Mutating an antibody Fv against a VbhA domain protein

The target was an antitoxin VbhA domain-containing protein from Polyangiaceae, possibly a single domain of it. Every structure and binding outcome described here came from computational prediction, not measurement.

Target sequence: MRSKTETVAGLRRMLNEMLAARERGESAPRLSRTQGYMDGYMRALLDSGQVTRQELLEIVAVERARVSGPATAEIHPASLSA

Starting heavy and light variable domains: VH: QVQLQESGPGLVKPSETLSLTCTVSGGSISSKKYFYGWIRQPPGKGLEWIGSILLTRVLLYNPSLKSRVTISVDTSKNQFSLKMNSMTAADTAVYYCAREYLDPSKDSPNLNGDDGIYWGQGTLVTVSS VL: QSALTQPPSVSGAPGQRVAISCTGSSANPFFDFIVHWYQQLPRTAPKLLIYGDNKRPSGVPDRFSGSQSGTSASLVITGLQPEDEADYFCQSLNLLFLQYVFGTGTKVTVL

Co-folded model of the target and the binder:
């Protein structure tokens, strides 16, 4: 029986691999097949309650940022302490 | 009650950069509960997502626009901004800033637009040819 | 960008029932099927009409309802009124890419 930590780690790895393949321009048929597999896997995890929708959104956001990066984000704090 | 208000120029020349700001009142822009983003609607046409900021300061962009779009956040002013370079006539549209609640399991949507996408009033940007 | 497919227009006489479909495409199969519906009056921002599959915000008449079946969703307006003449959009989220997916829009005409 896999723990939630192991399940989430597996999901992150598969997302990272799929998103990296998309970034590299993998062929459309292979990319579409991989995306379909990921959609089914994510839906099964949601339906079984193994992850919440919010947890899934956060996981996807992190893995997208790792692959594509927020190249242009700027955050301006309220003030700068010395 | 949260309010979102767009501000910026209504007219932009071709090839120049659009710069819009959304001011958020009645709530903190740093909240983990919400996406904050930009959506546009060309006259007589459908809605197009431009990009959004997520709870971990991760910015996501529509892939077809990513090369032209910058979203920035100023938490001290409770504002977020859009810059879109290389504007053309095809970019003429009403631009909306928006907030979406992340947890749709909340069972009371009667909170005056808290659920789903809560929209600013929109600002028309015209790109003169 | 992917879009959810809606009929371009529907019409009905006052008191009648109209329904608006919202369907995914093979190019965008990854949305979570939590569908929101928005009403857009001329020159105004869209307003939330149905949240989730069938929840109504305070102030939305009970003649508006939502439903989902398989890969599609529907907005139903019973007892059609002249003030219901507007554009209606569905919206979902693509979970794989965190992309908002909007419907193509439906104009409702009251005859």

Residues are numbered sequentially along each chain, not by an antibody scheme. The starting design lay across the target's helices and a nearby strand. In light CDR-L3, L95 to L98 formed a hydrophobic patch against target M18, M42, L57, V60 and their neighbors, while light D32 made a salt bridge with target R53. Heavy CDR-H3 also met target R53, and heavy CDR-H2 reached toward target T72 to I75. Each mutant was compared with the parent sequence, meaning the best design up to that point.

The first mutant combined heavy L102F and light F97N, and its predicted affinity was lower. Heavy L102 had made a backbone hydrogen bond to target R53, and light F97 had rested against target M18, L19, R22 and Q35. The mutant could not be placed reliably, so its contacts offered no explanation.

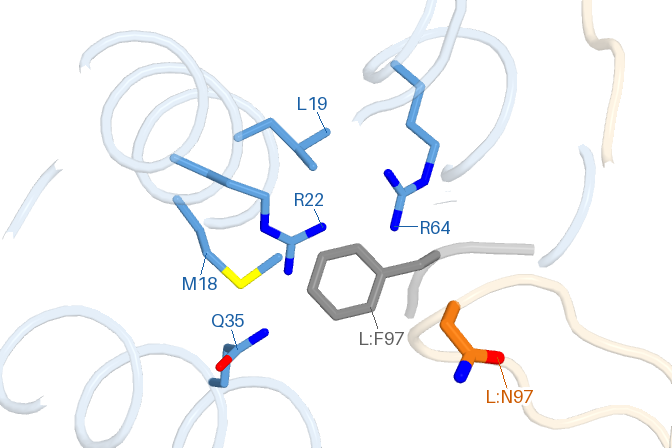
Light F97N near target M18, L19, R22, Q35 and R64, with the old side chain gray, the new one orange and target residues blue. Throughout, dashed lines are the polar contacts of just the one model drawn; a bond that most other predictions lack is treated as absent in the text.

Heavy L60I was expected to make little difference. The leucine had touched target R64, whereas isoleucine found no lasting partner. Heavy R57 and L59 also lost contacts, while light F33 gained one with target L46. The parent sequence was retained.

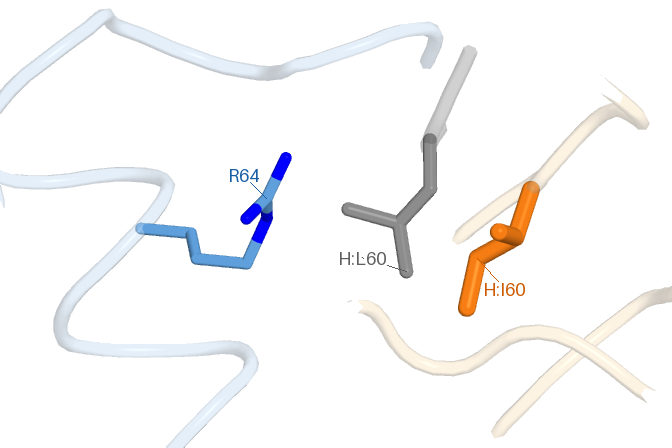
Heavy L60I beside target R64.

Heavy L102I with light F30I left predicted affinity about level. Heavy I102 kept the backbone hydrogen bond to target R53 and added contact with Q54. Light I30 gave up the phenylalanine's contacts with target Q35, G36 and D39. Gain and loss may have cancelled, and neither mutation was kept.

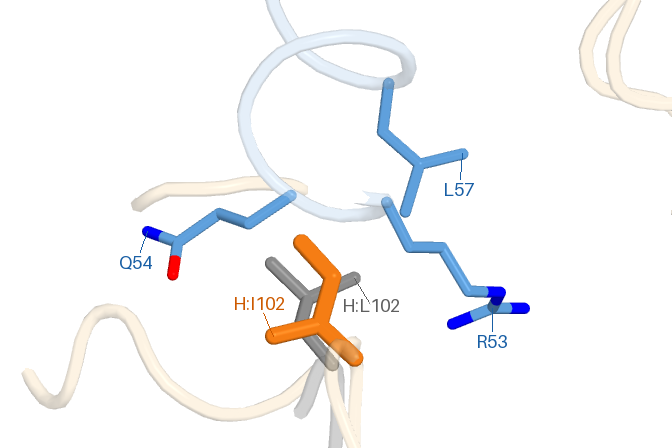
Heavy L102I with target R53, Q54 and L57.

Heavy L59R with light F97D was expected to enhance affinity. In CDR-H2, leucine's contact with target A73 gave way to an arginine lying against E74, with a hydrogen bond between their backbones. Light D97 traded aromatic packing for salt bridges to target R22 and R64, a natural role for a carboxylate near two arginines. The pose shifted, and light L96 gained a backbone hydrogen bond to target R64. The credit could not be divided, and both mutations entered the parent sequence.

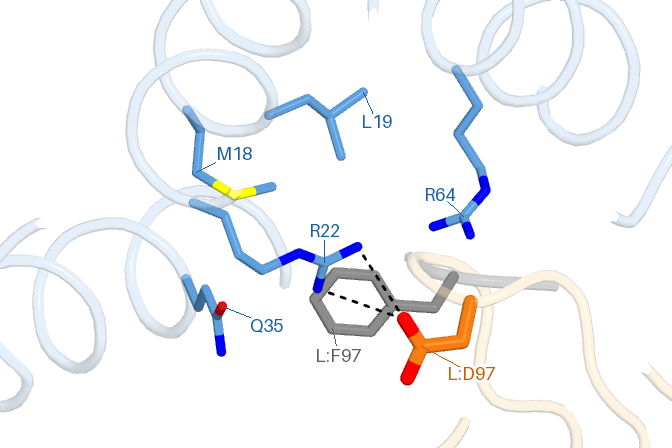
Light F97D among target M18, L19, R22, Q35 and R64.

Heavy L54F was inferior by the score. Leucine had only grazed target Q54 and E58, while phenylalanine pressed against E58, and other contacts appeared elsewhere. These gains did not explain the decline, though a large nonpolar ring may be a poor neighbor for a carboxylate.

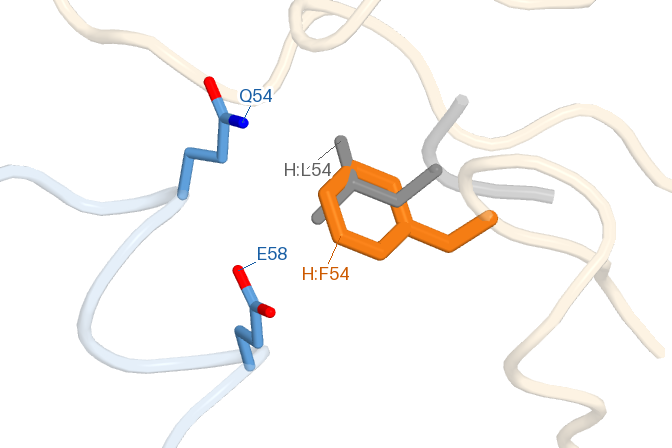
Heavy L54F beside target Q54 and E58.

Light L98G was expected to hurt. Leucine had covered target V60, A61 and R64 on a helix face, but glycine, having no side chain, merely brushed L57. The pose moved, and light L96 lost its contacts with target M42 and R64. This suggested that L98 helped seat the whole loop.

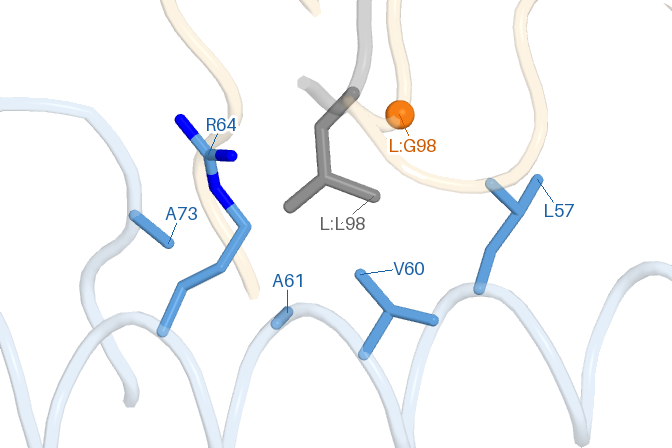
Light L98G with target L57, V60, A61, R64 and A73.

For light F30S with light L98W, predicted affinity fell. Light S30 hydrogen-bonded to target D39, where the ring had packed. Light W98 reached target L57, V60 and A61, but the pose changed, breaking the salt bridges from light D97 to target R64 and heavy E100 to target R53. Tryptophan may have been too bulky, although its effect was not isolated.

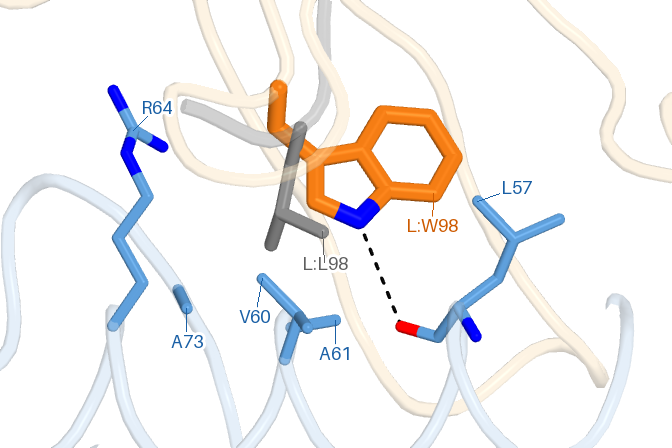
Light L98W with target L57, V60, A61, R64 and A73.

Light L98Y alone was expected to reduce affinity sharply. Leucine's fit against target V60, A61 and R64 was replaced by no dependable binding arrangement. Together with the glycine and tryptophan results, this hinted that the site favored a medium-sized aliphatic side chain.

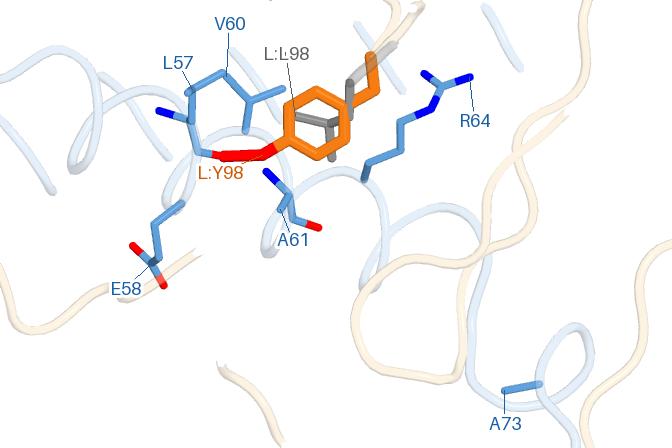
Light L98Y with target L57, E58, V60, A61, R64 and A73.

Heavy K32R with heavy R59S gave a lower predicted affinity. In CDR-H1, R32 made a backbone hydrogen bond to target Q54, which lysine had scarcely reached. Heavy S59 preserved the backbone pairing with target E74 but lost the packing against it. A long, positive side chain may suit that acidic neighbor better, though either mutation could have been responsible.

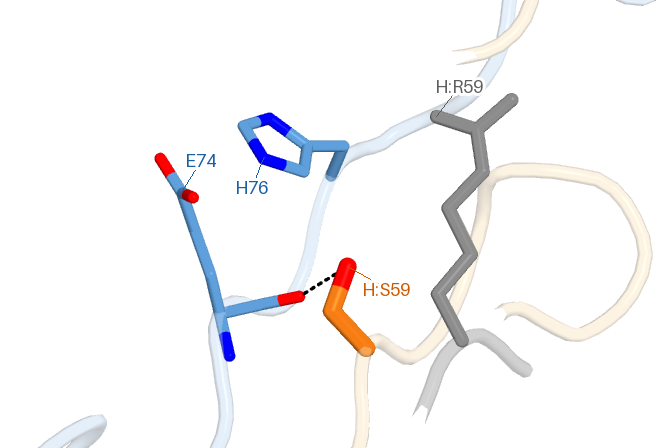
Heavy R59S beside target E74 and H76.

Heavy T56P with heavy V58I was expected to help. Proline surrendered threonine's hydrogen bond to target E58. Isoleucine, one carbon larger than valine, turned glancing contacts into packing against target L57, E58, A61 and I75, bridging helix and strand. Heavy K33 also gained a salt bridge to target E58. Better filling or a stiffer loop could have contributed, and both mutations joined the parent sequence.

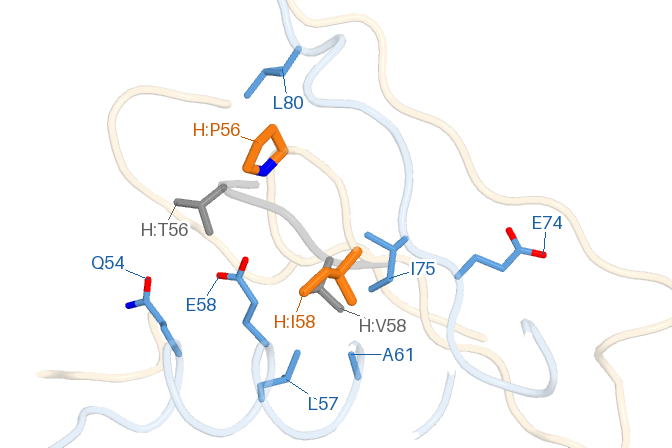
Heavy V58I and T56P with target Q54, L57, E58, A61, E74, I75 and L80.

By the score, heavy L55K with light F33L was inferior. Neither residue at heavy 55 held a stable contact with the target. The smaller light L33 still touched target R43 and L46 but no longer M42. The heavy K33 salt bridge and some heavy I58 packing also disappeared, so the cost may have been spread across both chains.

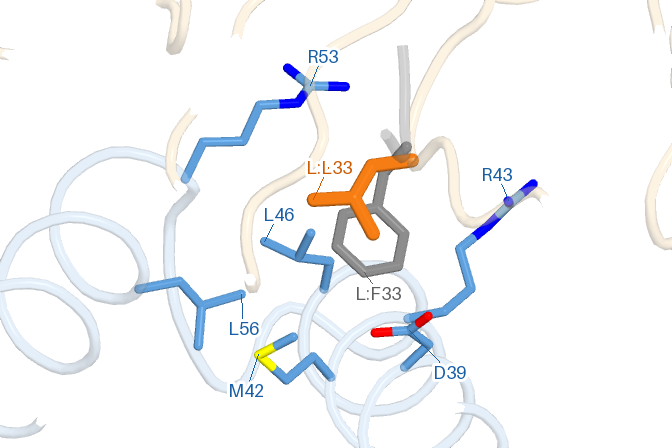
Light F33L with target D39, M42, R43, L46, R53 and L56.

With light L95I, predicted affinity was higher. Isoleucine kept leucine's contacts with target L56 and L57 and added R53, while light F31 settled against target D39, M42 and R43. A few heavy-chain contacts were lost, including the E100 salt bridge to target R53. Because only the branching had changed, the gain probably reflected shape. I95 was carried into the parent sequence.

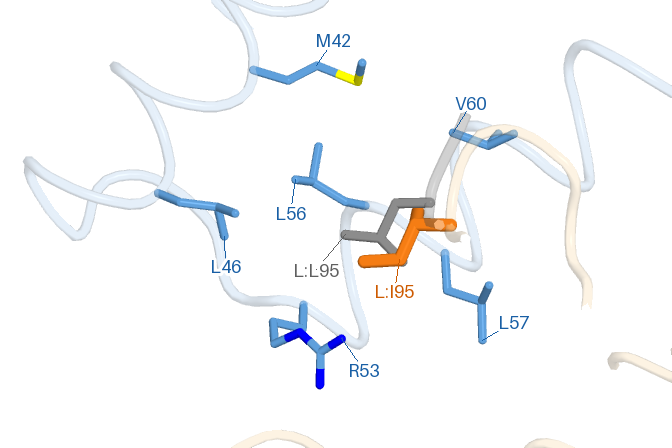
Light L95I with target M42, L46, R53, L56, L57 and V60.

Heavy D103S with light L98I was expected to weaken binding. Heavy D103 had lain against target T52 and R53 and hydrogen-bonded to the backbone of R53 and Q54, as well as the Q54 side chain. Serine bonded only to R53. Light I98 touched the same four target residues as leucine, making the lost aspartate network a plausible, though untested, cause.

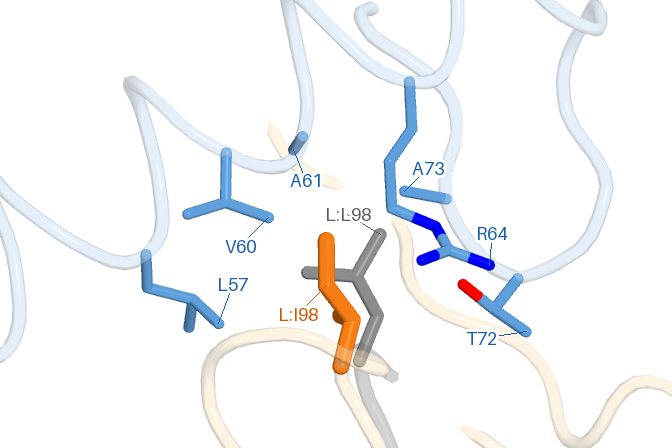
Light L98I with target L57, V60, A61, R64, T72 and A73.

Light L93Q with light L96E lowered predicted affinity greatly. L93 had been at the fringe of target R53 and L57, whereas L96 had packed against target M18 and Q35 and bonded to R64 through its backbone. No reliable pose emerged. Putting a charge against methionine may have been costly, but the two mutations were not separated.

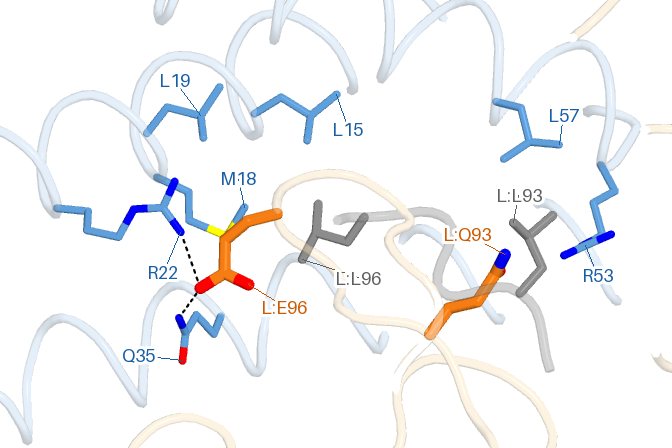
Light L96E and L93Q with target L15, M18, L19, R22, Q35, R53 and L57.

Heavy F35Y with light L96H was also far inferior by the score. Heavy Y35 touched target L57 just as phenylalanine had. Light H96 left target M18 and Q35 to hydrogen-bond with D39, and the salt bridge from light D97 to target R64 was lost. Both polar replacements at light 96 had therefore accompanied large declines, suggesting a need for a hydrophobic residue.

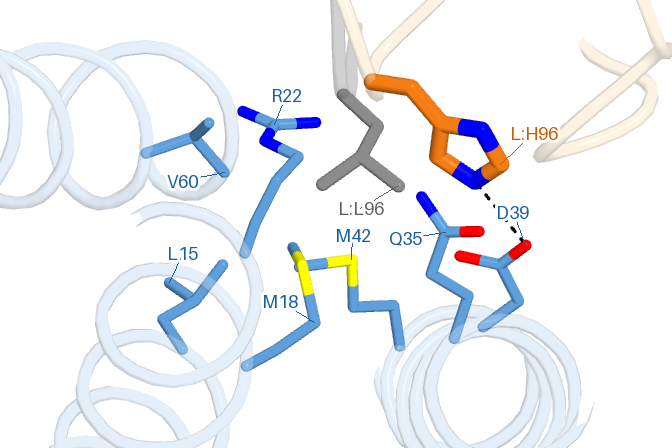
Light L96H with target L15, M18, R22, Q35, D39, M42 and V60.

Heavy K33N with heavy L102I was expected to reduce affinity. The shorter, neutral asparagine lost lysine's salt bridge to target E58 and hardly reached Q54. Heavy I102 contacted target R53 in place of Q54. Since L102I had appeared earlier in a mutant with little net change, the missing charge seemed the likelier cause.

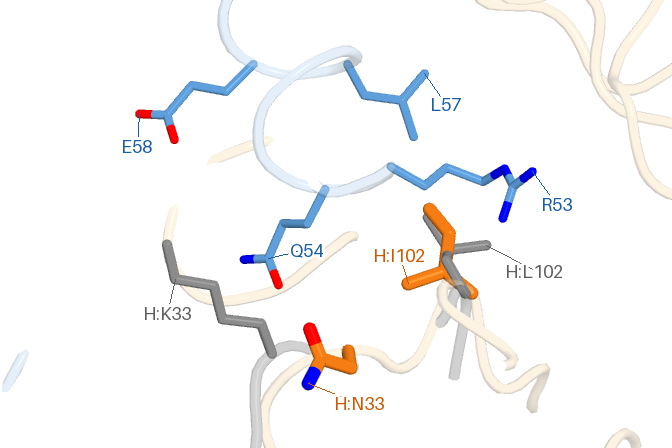
Heavy L102I and K33N with target R53, Q54, L57 and E58.

The best design overall carried heavy T56P, V58I and L59R with light L95I and F97D. Its predicted affinity was far higher than that of the starting design, and its interface was modelled with moderate confidence.

Final sequences: VH: QVQLQESGPGLVKPSETLSLTCTVSGGSISSKKYFYGWIRQPPGKGLEWIGSILLPRIRLYNPSLKSRVTISVDTSKNQFSLKMNSMTAADTAVYYCAREYLDPSKDSPNLNGDDGIYWGQGTLVTVSS VL: QSALTQPPSVSGAPGQRVAISCTGSSANPFFDFIVHWYQQLPRTAPKLLIYGDNKRPSGVPDRFSGSQSGTSASLVITGLQPEDEADYFCQSLNILDLQYVFGTGTKVTVL

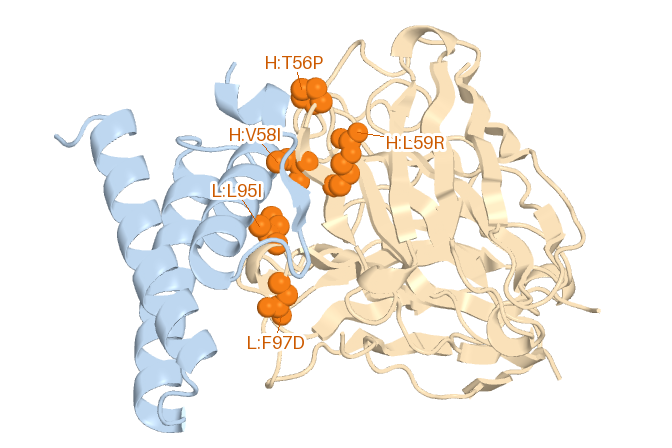
The final complex, with the target pale blue, the binder pale orange and side chains that differ from the start as orange spheres.

The predictions favored an aliphatic center with complementary charges around it. That center comprised light I95 on target L56 and L57, light L96 on M18, light L98 on V60 and A61, and heavy I58 beside A61. Around it, the preferred design placed light D97 between target R22 and R64, light D32 by R43 and R53, heavy K33 by E58, and heavy D103 against the backbone of R53 and Q54. Heavy R57, R59 and Y61 paired backbones with target H76, E74 and T72. The predictions argued against glycine or aromatic rings at light 98 and phenylalanine at heavy 54. Less certainly, because those mutations came in pairs, they disfavored polar residues at light 96 and short neutral ones at heavy 33, 59 and 103.